Changes to a nanobody against a Roadblock/LAMTOR2 domain protein

The surface covered by the binder was a largely helical face of a Roadblock/LAMTOR2 domain-containing protein from Bacteria candidate phyla, where alanines and leucines lay among charged side chains. The binder was a nanobody of 116 residues. Every structure and binding outcome described here was predicted by computation, and none was measured.

Target sequence: MSGPRLKLALEHDGASRGRHVRDIVEELKRLYGVRGALIVAPDGFVIAAELPGSVEVDSLAALAATLGRELETSATRMGRPSFSTALFSADDGTMFLAASRIGYLVVLAEAQVSVQAIRGALADAIALIEAAWAPGEATG

Starting nanobody: EVQLVESGGGLVQPGRSLTLSCAASGFTSGIILMGWYRQAPGKQRELVAAIVNRRTNYADSVKGRFTISRDNAKNSIYLQMNSLRPEDTALYYCAAKLDGRRDFYWGQGTQVTVSS

This is the structural model for those sequences.
């Protein structure tokens, strides 16, 4: 269940979930040294985006979804349930990729950003997403 | 083992206020999220408010009326509910997520009934 069905589910669960993910992307974008942020479903559907005009949104979304799925497959082969955060560093910038229940979070950042600050913000964003999407499960 | 104990529910008239409390105990790792969910008869459980590292998130239907706060020393959260409406009638659950775990822990719930 991805793409059009996820988009329809967000619309029918009310504006609350839709605005929630947009607010998350906006907050990530405001972090020092962040050029843009994106949340994409595993099939490449763009859930929310705040990206510079020079970035081809659909191309980045497809890349992030592909990388995210490959990383999850690799984690499973290594006996782990998933990956938490991956980063791809180059001289001119760093891309962060993190897994969540609804898909992958992407942060495009300048090369000199605090990796720890971005990873912390991504962990917080993931917790908020999972709170919004896990309303009936009890353990303990 | 983790236990969450809610309190503060009751019957109140529309327009009045009520404060819910939830205390967490028995955790083996840090609590990274605590929140309130509610379930009205015939509906799915929904998020009301959550707090992560001092950041808060509210359902649209309660923004401006409800305020979540956390006392880290007591591992407790509170939900101040102002300007209550009949539509807020529900069983309110406390929830927690521990660092390093995907599962949510749930309390037993406390009933809030808003009725004249």
């Amino acid at each position: 269940m991805s793409g059009p069905r996820l988009k329809l589910a967000l619309e029918h669960d009310g504006a609350s979930r839709g605005r929630h993910v947009r607010d998350i992307v906006e907050e990530l974008k405001r972090l020092y040294g962040v050029r843009g942020a994106l949340i994409v479903a595993p099939d490449g559907f763009v859930i929310a985006a705040e990206l510079p005009g020079s970035v081809e949104v659909d191309s980045l979304a497809a890349l992030a979804a592909t990388l995210g799925r490959e990383l999850e497959t690799s984690a499973t082969r290594m006996g782990r349930p998933s990956f938490s955060t991956a980063l791809f560093s180059a001289d001119d910038g760093t891309m962060f990729l993190a897994a969540s229940r609804i898909g992958y979070l992407v942060v495009l950042a300048e090369a000199q950003v605090s990796v720890q600050a971005i990873r912390g913000a991504l962990a917080d964003a993931i917790a908020l997403i999972e709170a919004a999407w896990a309303p009936g499960e009890a353990t303990g | 083992e983790v236990q969450l104990v809610e309190s503060g529910g009751g019957l109140v008239q529309p327009g009045r206020s009520l404060t819910l409390s939830c205390a967490a105990s028995g955790f083996t790792s840090g609590i990274i999220l605590m929140g309130w969910y509610r379930q009205a008869p015939g509906k799915q459980r929904e998020l009301v408010a959550a707090i992560v590292n001092r950041r808060t998130n509210y359902a649209d239907s309660v923004k401006g009326r409800f305020t979540i706060s956390r006392d880290n020393a007591k591992n407790s959260i509170y939900l101040q509910m102002n300007s209550l409406r009949p539509e807020d009638t529900a069983l309110y659950y406390c929830a927690a997520k521990l660092d390093g775990r995907r599962d949510f822990y749930w309390g037993q719930g406390t009933q809030v009934t808003v009725s004249s």

Residues were numbered sequentially along each chain, without an antibody numbering scheme. A script chose the changes, all of them in the binder, and each trial was built on the current lead and compared with it. The first lead was the starting nanobody, which could not be placed reliably on the target.

Trial 1 combined Leu33Arg in CDR1 with Tyr105Phe in CDR3 and was predicted to weaken binding. One change put a charge in place of a hydrophobic side chain, and the other removed a hydroxyl. Neither design had a dependable pose, so contacts could not explain the difference. Both changes were dropped.

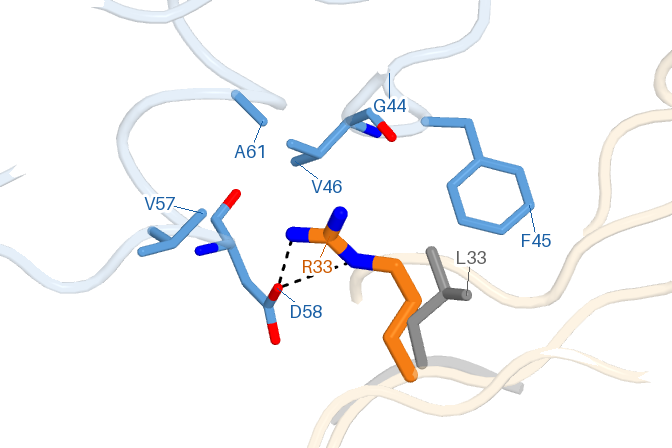
Leu33Arg near target Phe45, Val46 and Asp58, with the old binder laid onto the new pose, the old side chain gray, the new one orange and target residues blue. Throughout, dashed lines are the polar contacts of just the one model drawn; the text counts only contacts that most of the models share.

Trial 2, Arg55Trp in CDR2 with Arg101Ser in CDR3, was predicted to improve binding. The nanobody now had a credible pose, with Trp55 lying against target Glu27, Leu28, Asp124, Ala125 and Leu128. Binder Ser101 made no consistent contact. A broad indole ring can cover leucines, an alanine and the carbon stems of acidic residues at once, so the tryptophan was the likelier contributor, although the changes were not tested separately. This design became the current lead.

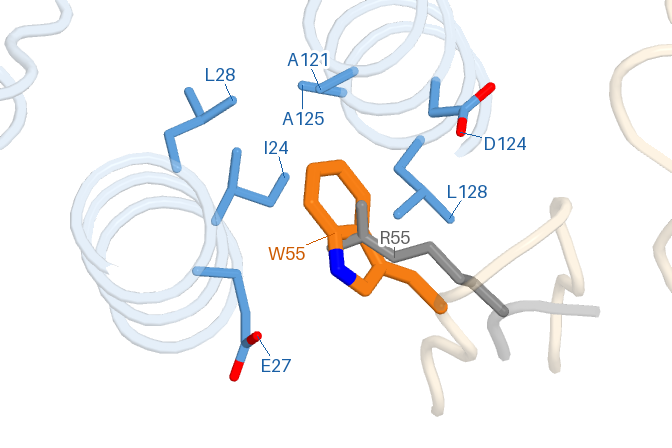
Arg55Trp among target Glu27, Leu28, Asp124, Ala125 and Leu128.

In trial 3, Asn57Arg in CDR2 and Lys97Leu in CDR3 were together predicted to strengthen binding. Binder Asn57 had touched target His20 and hydrogen-bonded to it. The longer arginine lost that bond but stayed against the histidine, reached target Leu128 and formed a salt bridge with target Glu27. Binder Leu97 kept the lysine's contact with target Ala127 and added Glu130.

Elsewhere, binder Arg102 gained a salt bridge to target Glu130, while binder Leu47, Tyr58 and Asp60 lost contacts with target Ala132, His20 and Ser16, respectively. The new packing and charge pairs presumably outweighed these losses. Both changes were carried forward.

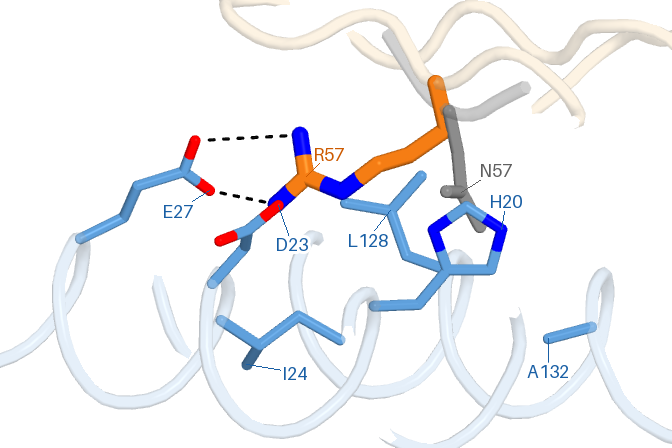
Asn57Arg beside target His20, Ile24, Glu27 and Leu128.

Trial 4 introduced Arg54Leu and Tyr58Leu in CDR2, and the variant was predicted to bind worse. Binder Arg54 had rested on target Ala121 and paired with target Asp124, whereas binder Tyr58 had only grazed target His20. Neither leucine held a steady contact. The lost salt bridge was a plausible cause, but the tyrosine's removal could also have mattered. The lead stayed as it was.

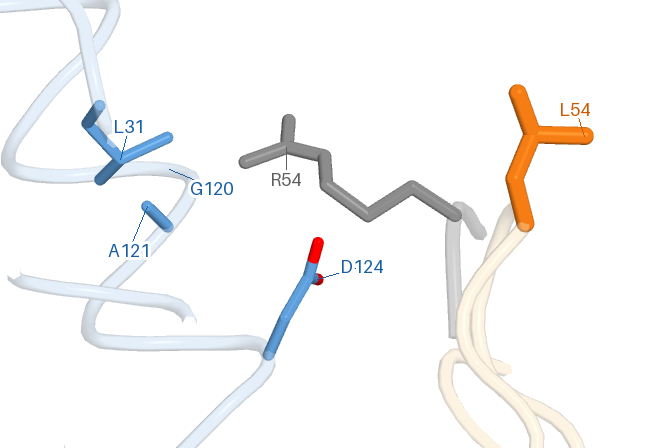
Arg54Leu with target Leu31, Gly120, Ala121 and Asp124.

Trial 5 made the single change Arg57Leu, which was predicted to improve binding. Leucine kept the packing against target His20 and Leu128 and gave up the salt bridge to target Glu27. Binder Asp60 gained a backbone hydrogen bond to target Ser16, while binder Leu47 left target Ala131 and binder Arg54 left target Ala121 and Asp124. An improvement despite these losses suggested that nonpolar packing mattered more than charge at position 57. The Leu57 design became the current lead.

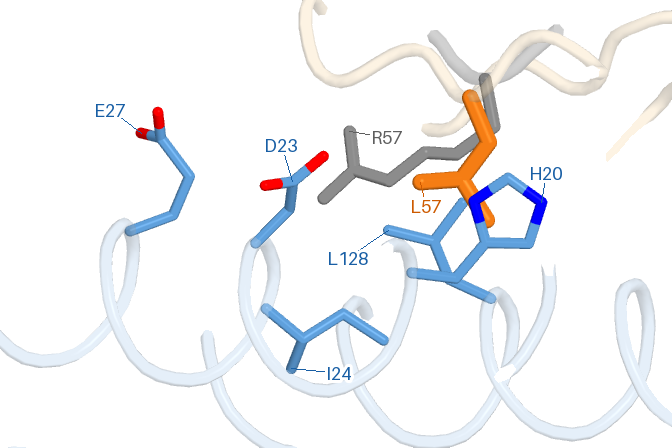
Arg57Leu next to target His20, Ile24, Glu27 and Leu128.

Trial 6 brought together Trp55Leu, Leu57Val and, in CDR3, Phe104Tyr, and was predicted to impair binding severely. In the lead, Trp55 and Leu57 both touched target Leu128, and Phe104 lay against target Glu130, Ala131 and Ala134. The variant had no reliable pose. Shrinking both CDR2 side chains may have left too little surface to pack, though the added hydroxyl at 104 could not be ruled out. None of the changes was kept.

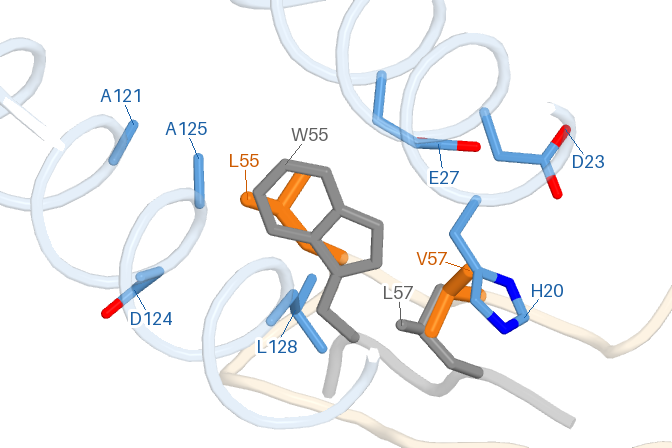
Trp55Leu and Leu57Val with target His20, Glu27, Asp124 and Leu128.

In trial 7, Asn53Arg alone in CDR2 was predicted to weaken binding greatly. The asparagine's hydrogen bond to target Asp124 gave way to packing and a salt bridge, and the pose shifted. Binder Arg54 also paired with that aspartate, and binder Val52 and Phe104 reached target Ala127 and Pro135, respectively. In CDR1, however, Ile32 lost target Ala123 and Ala127, and Leu33 lost Ala127 too. In this design the new salt bridges apparently did not repay the lost hydrophobic contact, and the change was discarded.

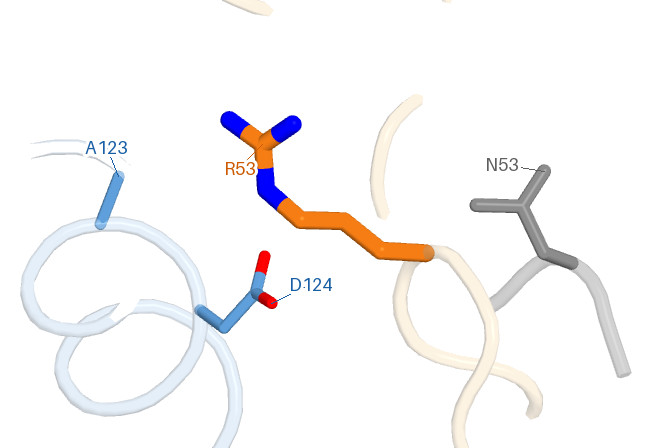
Asn53Arg beside target Ala123 and Asp124, with the old binder laid onto the new pose.

Trial 8 paired Val52Leu with Leu57Thr, both in CDR2, and was predicted to bind far worse. Binder Val52 had sat against target Asp124 and Leu128, and binder Leu57 against target His20 and Leu128. No trustworthy pose remained. Crowding at 52 or the shorter, more polar side chain at 57 could have spoiled the fit around the target leucine. The lead was retained.

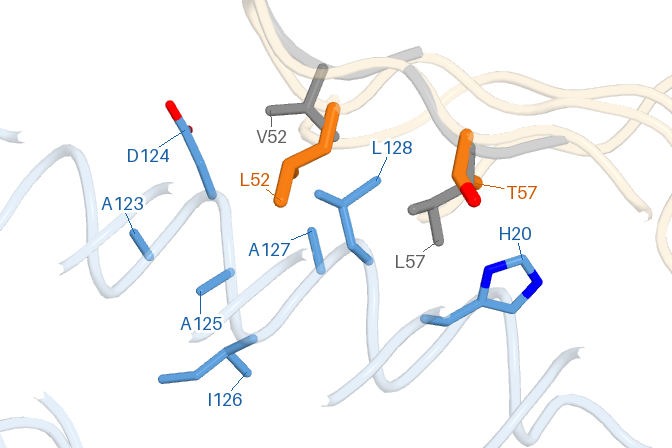
Val52Leu and Leu57Thr near target His20, Asp124 and Leu128, with the variant laid onto the earlier design's pose.

Trial 9 repeated Leu57Thr, now with Leu33Ile, and binding was again predicted to weaken sharply. Binder Leu33 had covered target Ala127, Leu128 and Ala131, but the variant could not be placed with confidence. Threonine was common to this trial and the previous one, which cast suspicion on it. Still, isoleucine branches closer to the backbone than leucine and might have fitted the helix less well. Neither change survived.

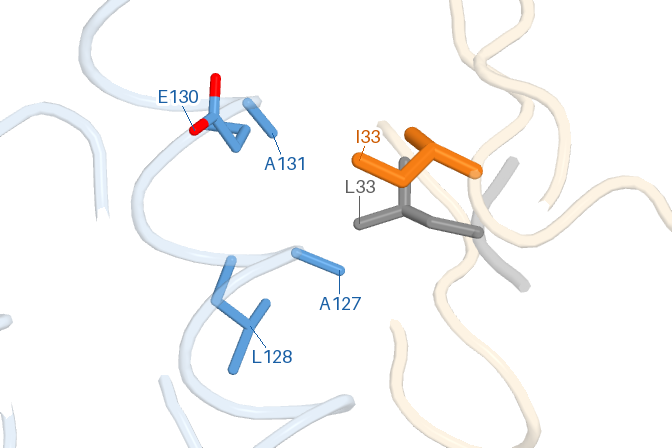
Leu33Ile with target Ala127, Leu128, Glu130 and Ala131.

For trial 10, Ile32Phe and Leu57Asn were predicted to impair binding heavily. Binder Ile32 had lain on target Ala123 and Ala127, and the variant's pose was too uncertain to interpret. Asparagine at 57 had allowed a pose in trial 2, so the bulky phenylalanine may have added to the cost of losing the leucine. The lead did not change.

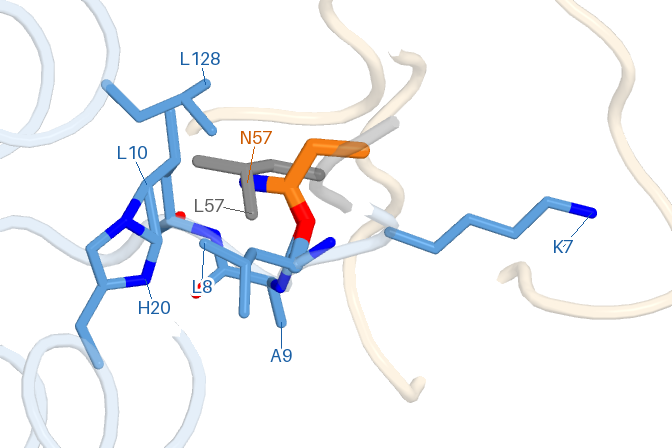
Leu57Asn with target Leu8, Leu10, His20 and Leu128.

Trial 11, Leu57His with Leu97Lys, was predicted to bind much worse. Binder His57 touched target His20 and hydrogen-bonded to it, but did not reach target Leu128. Binder Lys97 stayed on target Ala127 and replaced packing against target Glu130 with a salt bridge. Binder Leu47 and Trp106 gained contacts with target Ala131 and Ala134, while binder Tyr58 and Asp60 lost backbone hydrogen bonds to target Arg19 and Ser16. Both changed positions had traded packing for a polar interaction, seemingly a poor exchange here, and the pair was rejected.

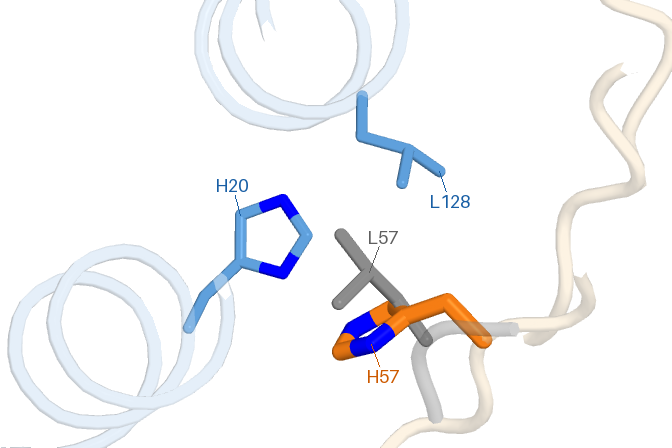
Leu57His beside target His20 and Leu128.

Trial 12 tested Gly30Arg in CDR1, which was predicted to weaken binding. Neither residue engaged the target steadily, and the only contact lost was the backbone hydrogen bond from binder Tyr58 to target Arg19, outside this loop. Glycine may have permitted a useful loop shape, but the contacts offered little explanation. Gly30 was kept.

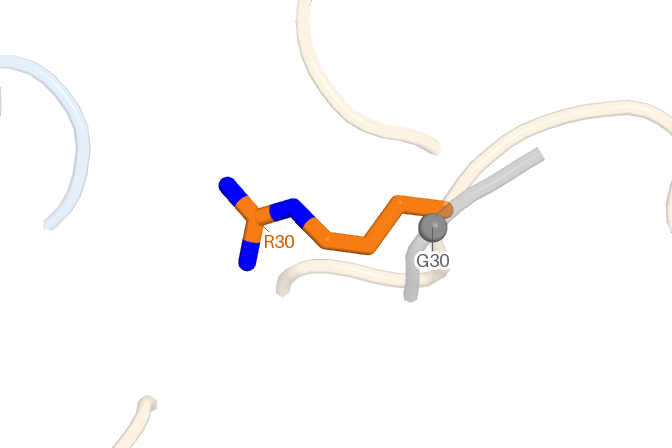
Gly30Arg, with no target residue close enough to be drawn.

In trial 13, a variant carrying Leu57Gln and Phe104Val was predicted to bind far worse. It had no dependable pose. Glutamine put a polar amide where leucine had met target His20 and Leu128, and valine offered less reach than the ring that had spanned target Glu130, Ala131 and Ala134. Either could have contributed, and both were dropped.

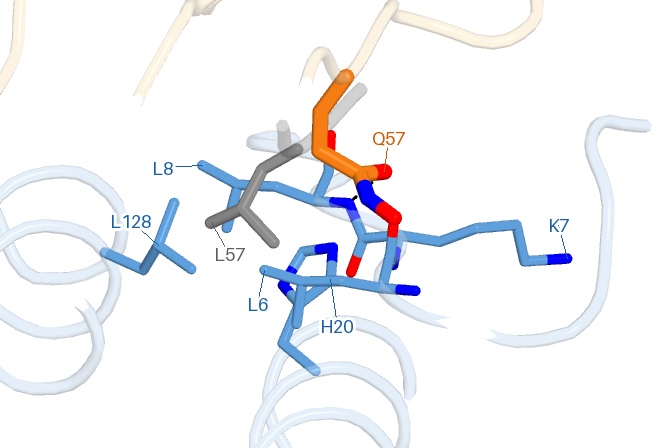
Leu57Gln with target Leu6, Lys7, Leu8, His20 and Leu128.

Trial 14 reversed a charge with Arg54Asp and was predicted to impair binding. Binder Arg54 had no persistent target contact in this lead, and the aspartate made none. Binder Asp60 exchanged its backbone hydrogen bond to target Ser16 for packing against target Arg19. Repulsion from target Asp124 was conceivable, but the direct contacts did not account for the result. Arg54 stayed.

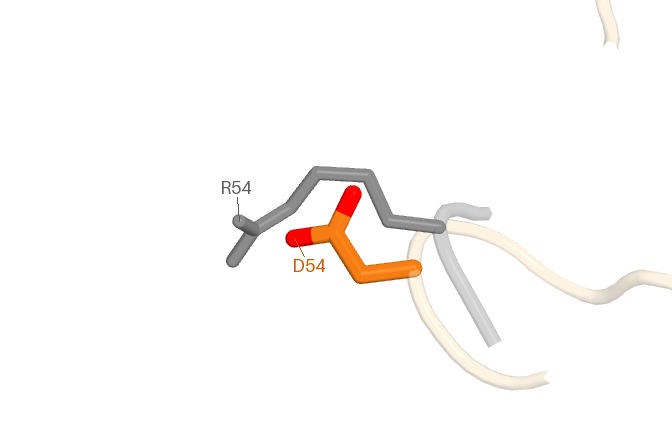
Arg54Asp, with no target residue within drawing distance.

Trial 15 combined Trp55Arg and Leu57Ser, a pair predicted to weaken binding drastically. Like the starting nanobody, which also had Arg55, the variant lacked a convincing pose. A flexible charged chain and a small polar one probably could not replace the lead's nonpolar cover over target Leu28 and Leu128. Neither was adopted.

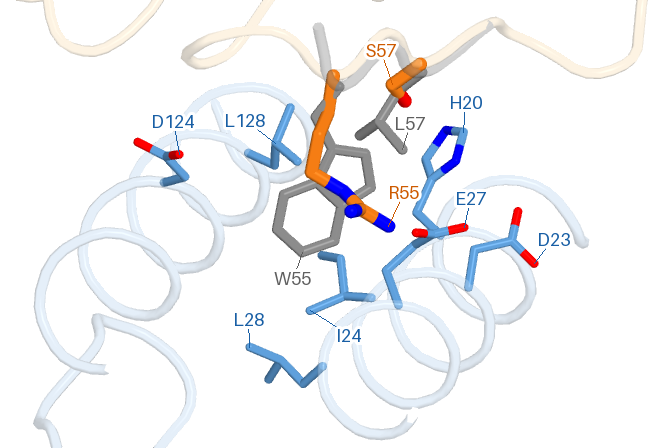
Trp55Arg and Leu57Ser near target His20, Glu27, Leu28 and Leu128, with the variant laid onto the earlier design's pose.

With Trp55Tyr, Leu57Asn and Phe104Asp, trial 16 was predicted to bind much worse. No reliable placement emerged. Tyrosine kept a smaller aromatic ring at 55, asparagine made 57 polar, and aspartate put a negative charge where phenylalanine had touched target Glu130. Their separate effects could not be resolved, and the lead stood.

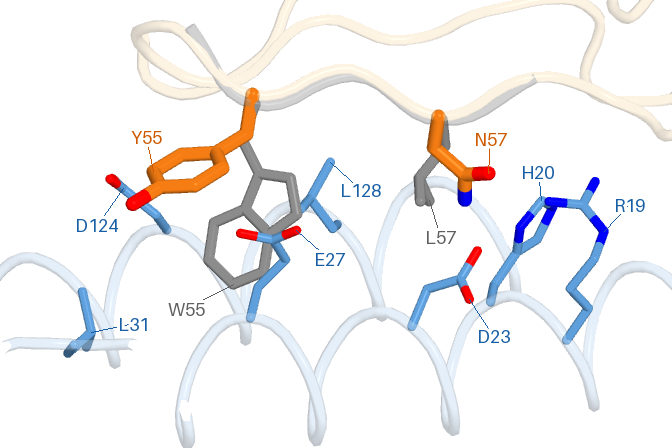
Trp55Tyr and Leu57Asn near target His20, Glu27, Asp124 and Leu128, with the variant laid onto the earlier design's pose.

Trial 17 joined Asn53Arg, Leu57Arg and Phe104Leu and was predicted to strengthen binding. Binder Arg57 maintained contact with target His20 and Leu128 and restored the salt bridge to target Glu27. Binder Arg53 only brushed target Asp124, the asparagine's former hydrogen-bond partner, and binder Leu104 kept just a marginal contact with target Ala134. Meanwhile, binder Arg54 settled against target Gly120 and Ala121 and hydrogen-bonded to the glycine's backbone, and binder Asp60 lost its backbone bond to target Ser16.

Arg53 alone had fared far worse in trial 7, and Arg57 had trailed leucine in trial 5, so the effects evidently depended on the combination. A better seating of CDR2 was one possible reason, but no single change could take the credit. All three were kept.

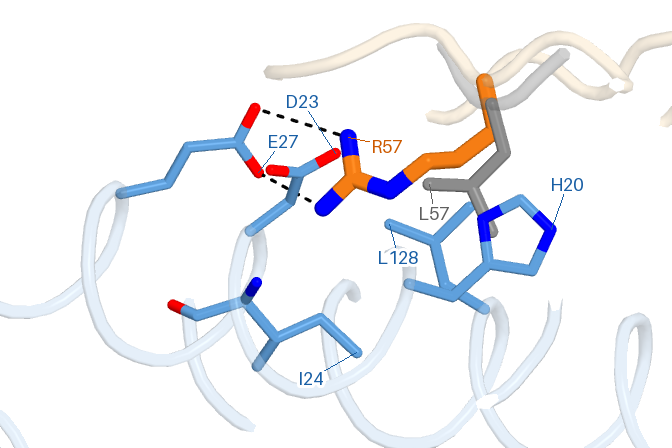
Leu57Arg among target His20, Asp23, Ile24, Glu27 and Leu128.

The design from trial 17 was the best overall. It had a confidently modelled interface and was predicted to bind far better than the start, from which it differed by Asn53Arg, Arg55Trp, Asn57Arg, Lys97Leu, Arg101Ser and Phe104Leu.

Final nanobody: EVQLVESGGGLVQPGRSLTLSCAASGFTSGIILMGWYRQAPGKQRELVAAIVRRWTRYADSVKGRFTISRDNAKNSIYLQMNSLRPEDTALYYCAALLDGSRDLYWGQGTQVTVSS

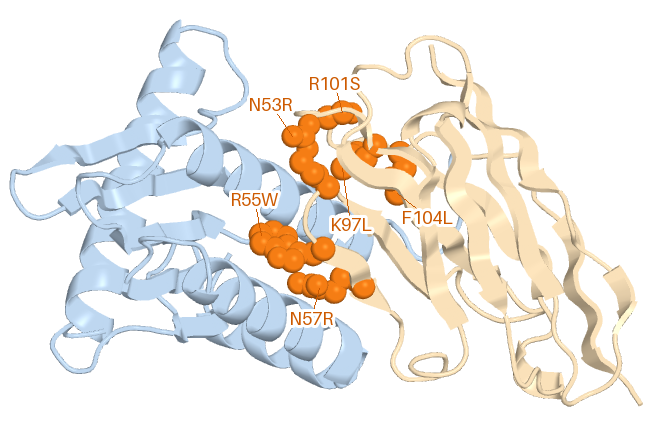
The whole final complex, with the target pale blue, the binder pale orange and the side chains that differ from the start as orange spheres.

For this target, the predictions favored hydrophobic cover around target Leu128 and the neighboring alanines. That meant a large aromatic at binder position 55, where tryptophan reached from target Leu28 and Leu31 across to Ala125 and Leu128. At binder position 57 it meant leucine or arginine, each with enough carbon chain to touch both target His20 and Leu128. The aliphatic binder residues Ile32, Leu33, Val52 and Leu97 extended the cover along the helix.

Around this patch, the favored design matched the target's charges, pairing binder Arg54, Arg57 and Arg102 with target Asp124, Glu27 and Glu130, and binder Asp60 with target Arg19. Nanobody framework residues Tyr37 and Arg45 added hydrogen bonds to the target backbone. The predictions disfavored designs that replaced Trp55 or put a short or neutral polar side chain at 57, though these changes always came with others, as well as designs that removed Arg54 or Gly30. Above all, they favored adding salt bridges and hydrogen bonds only where the central hydrophobic packing was preserved.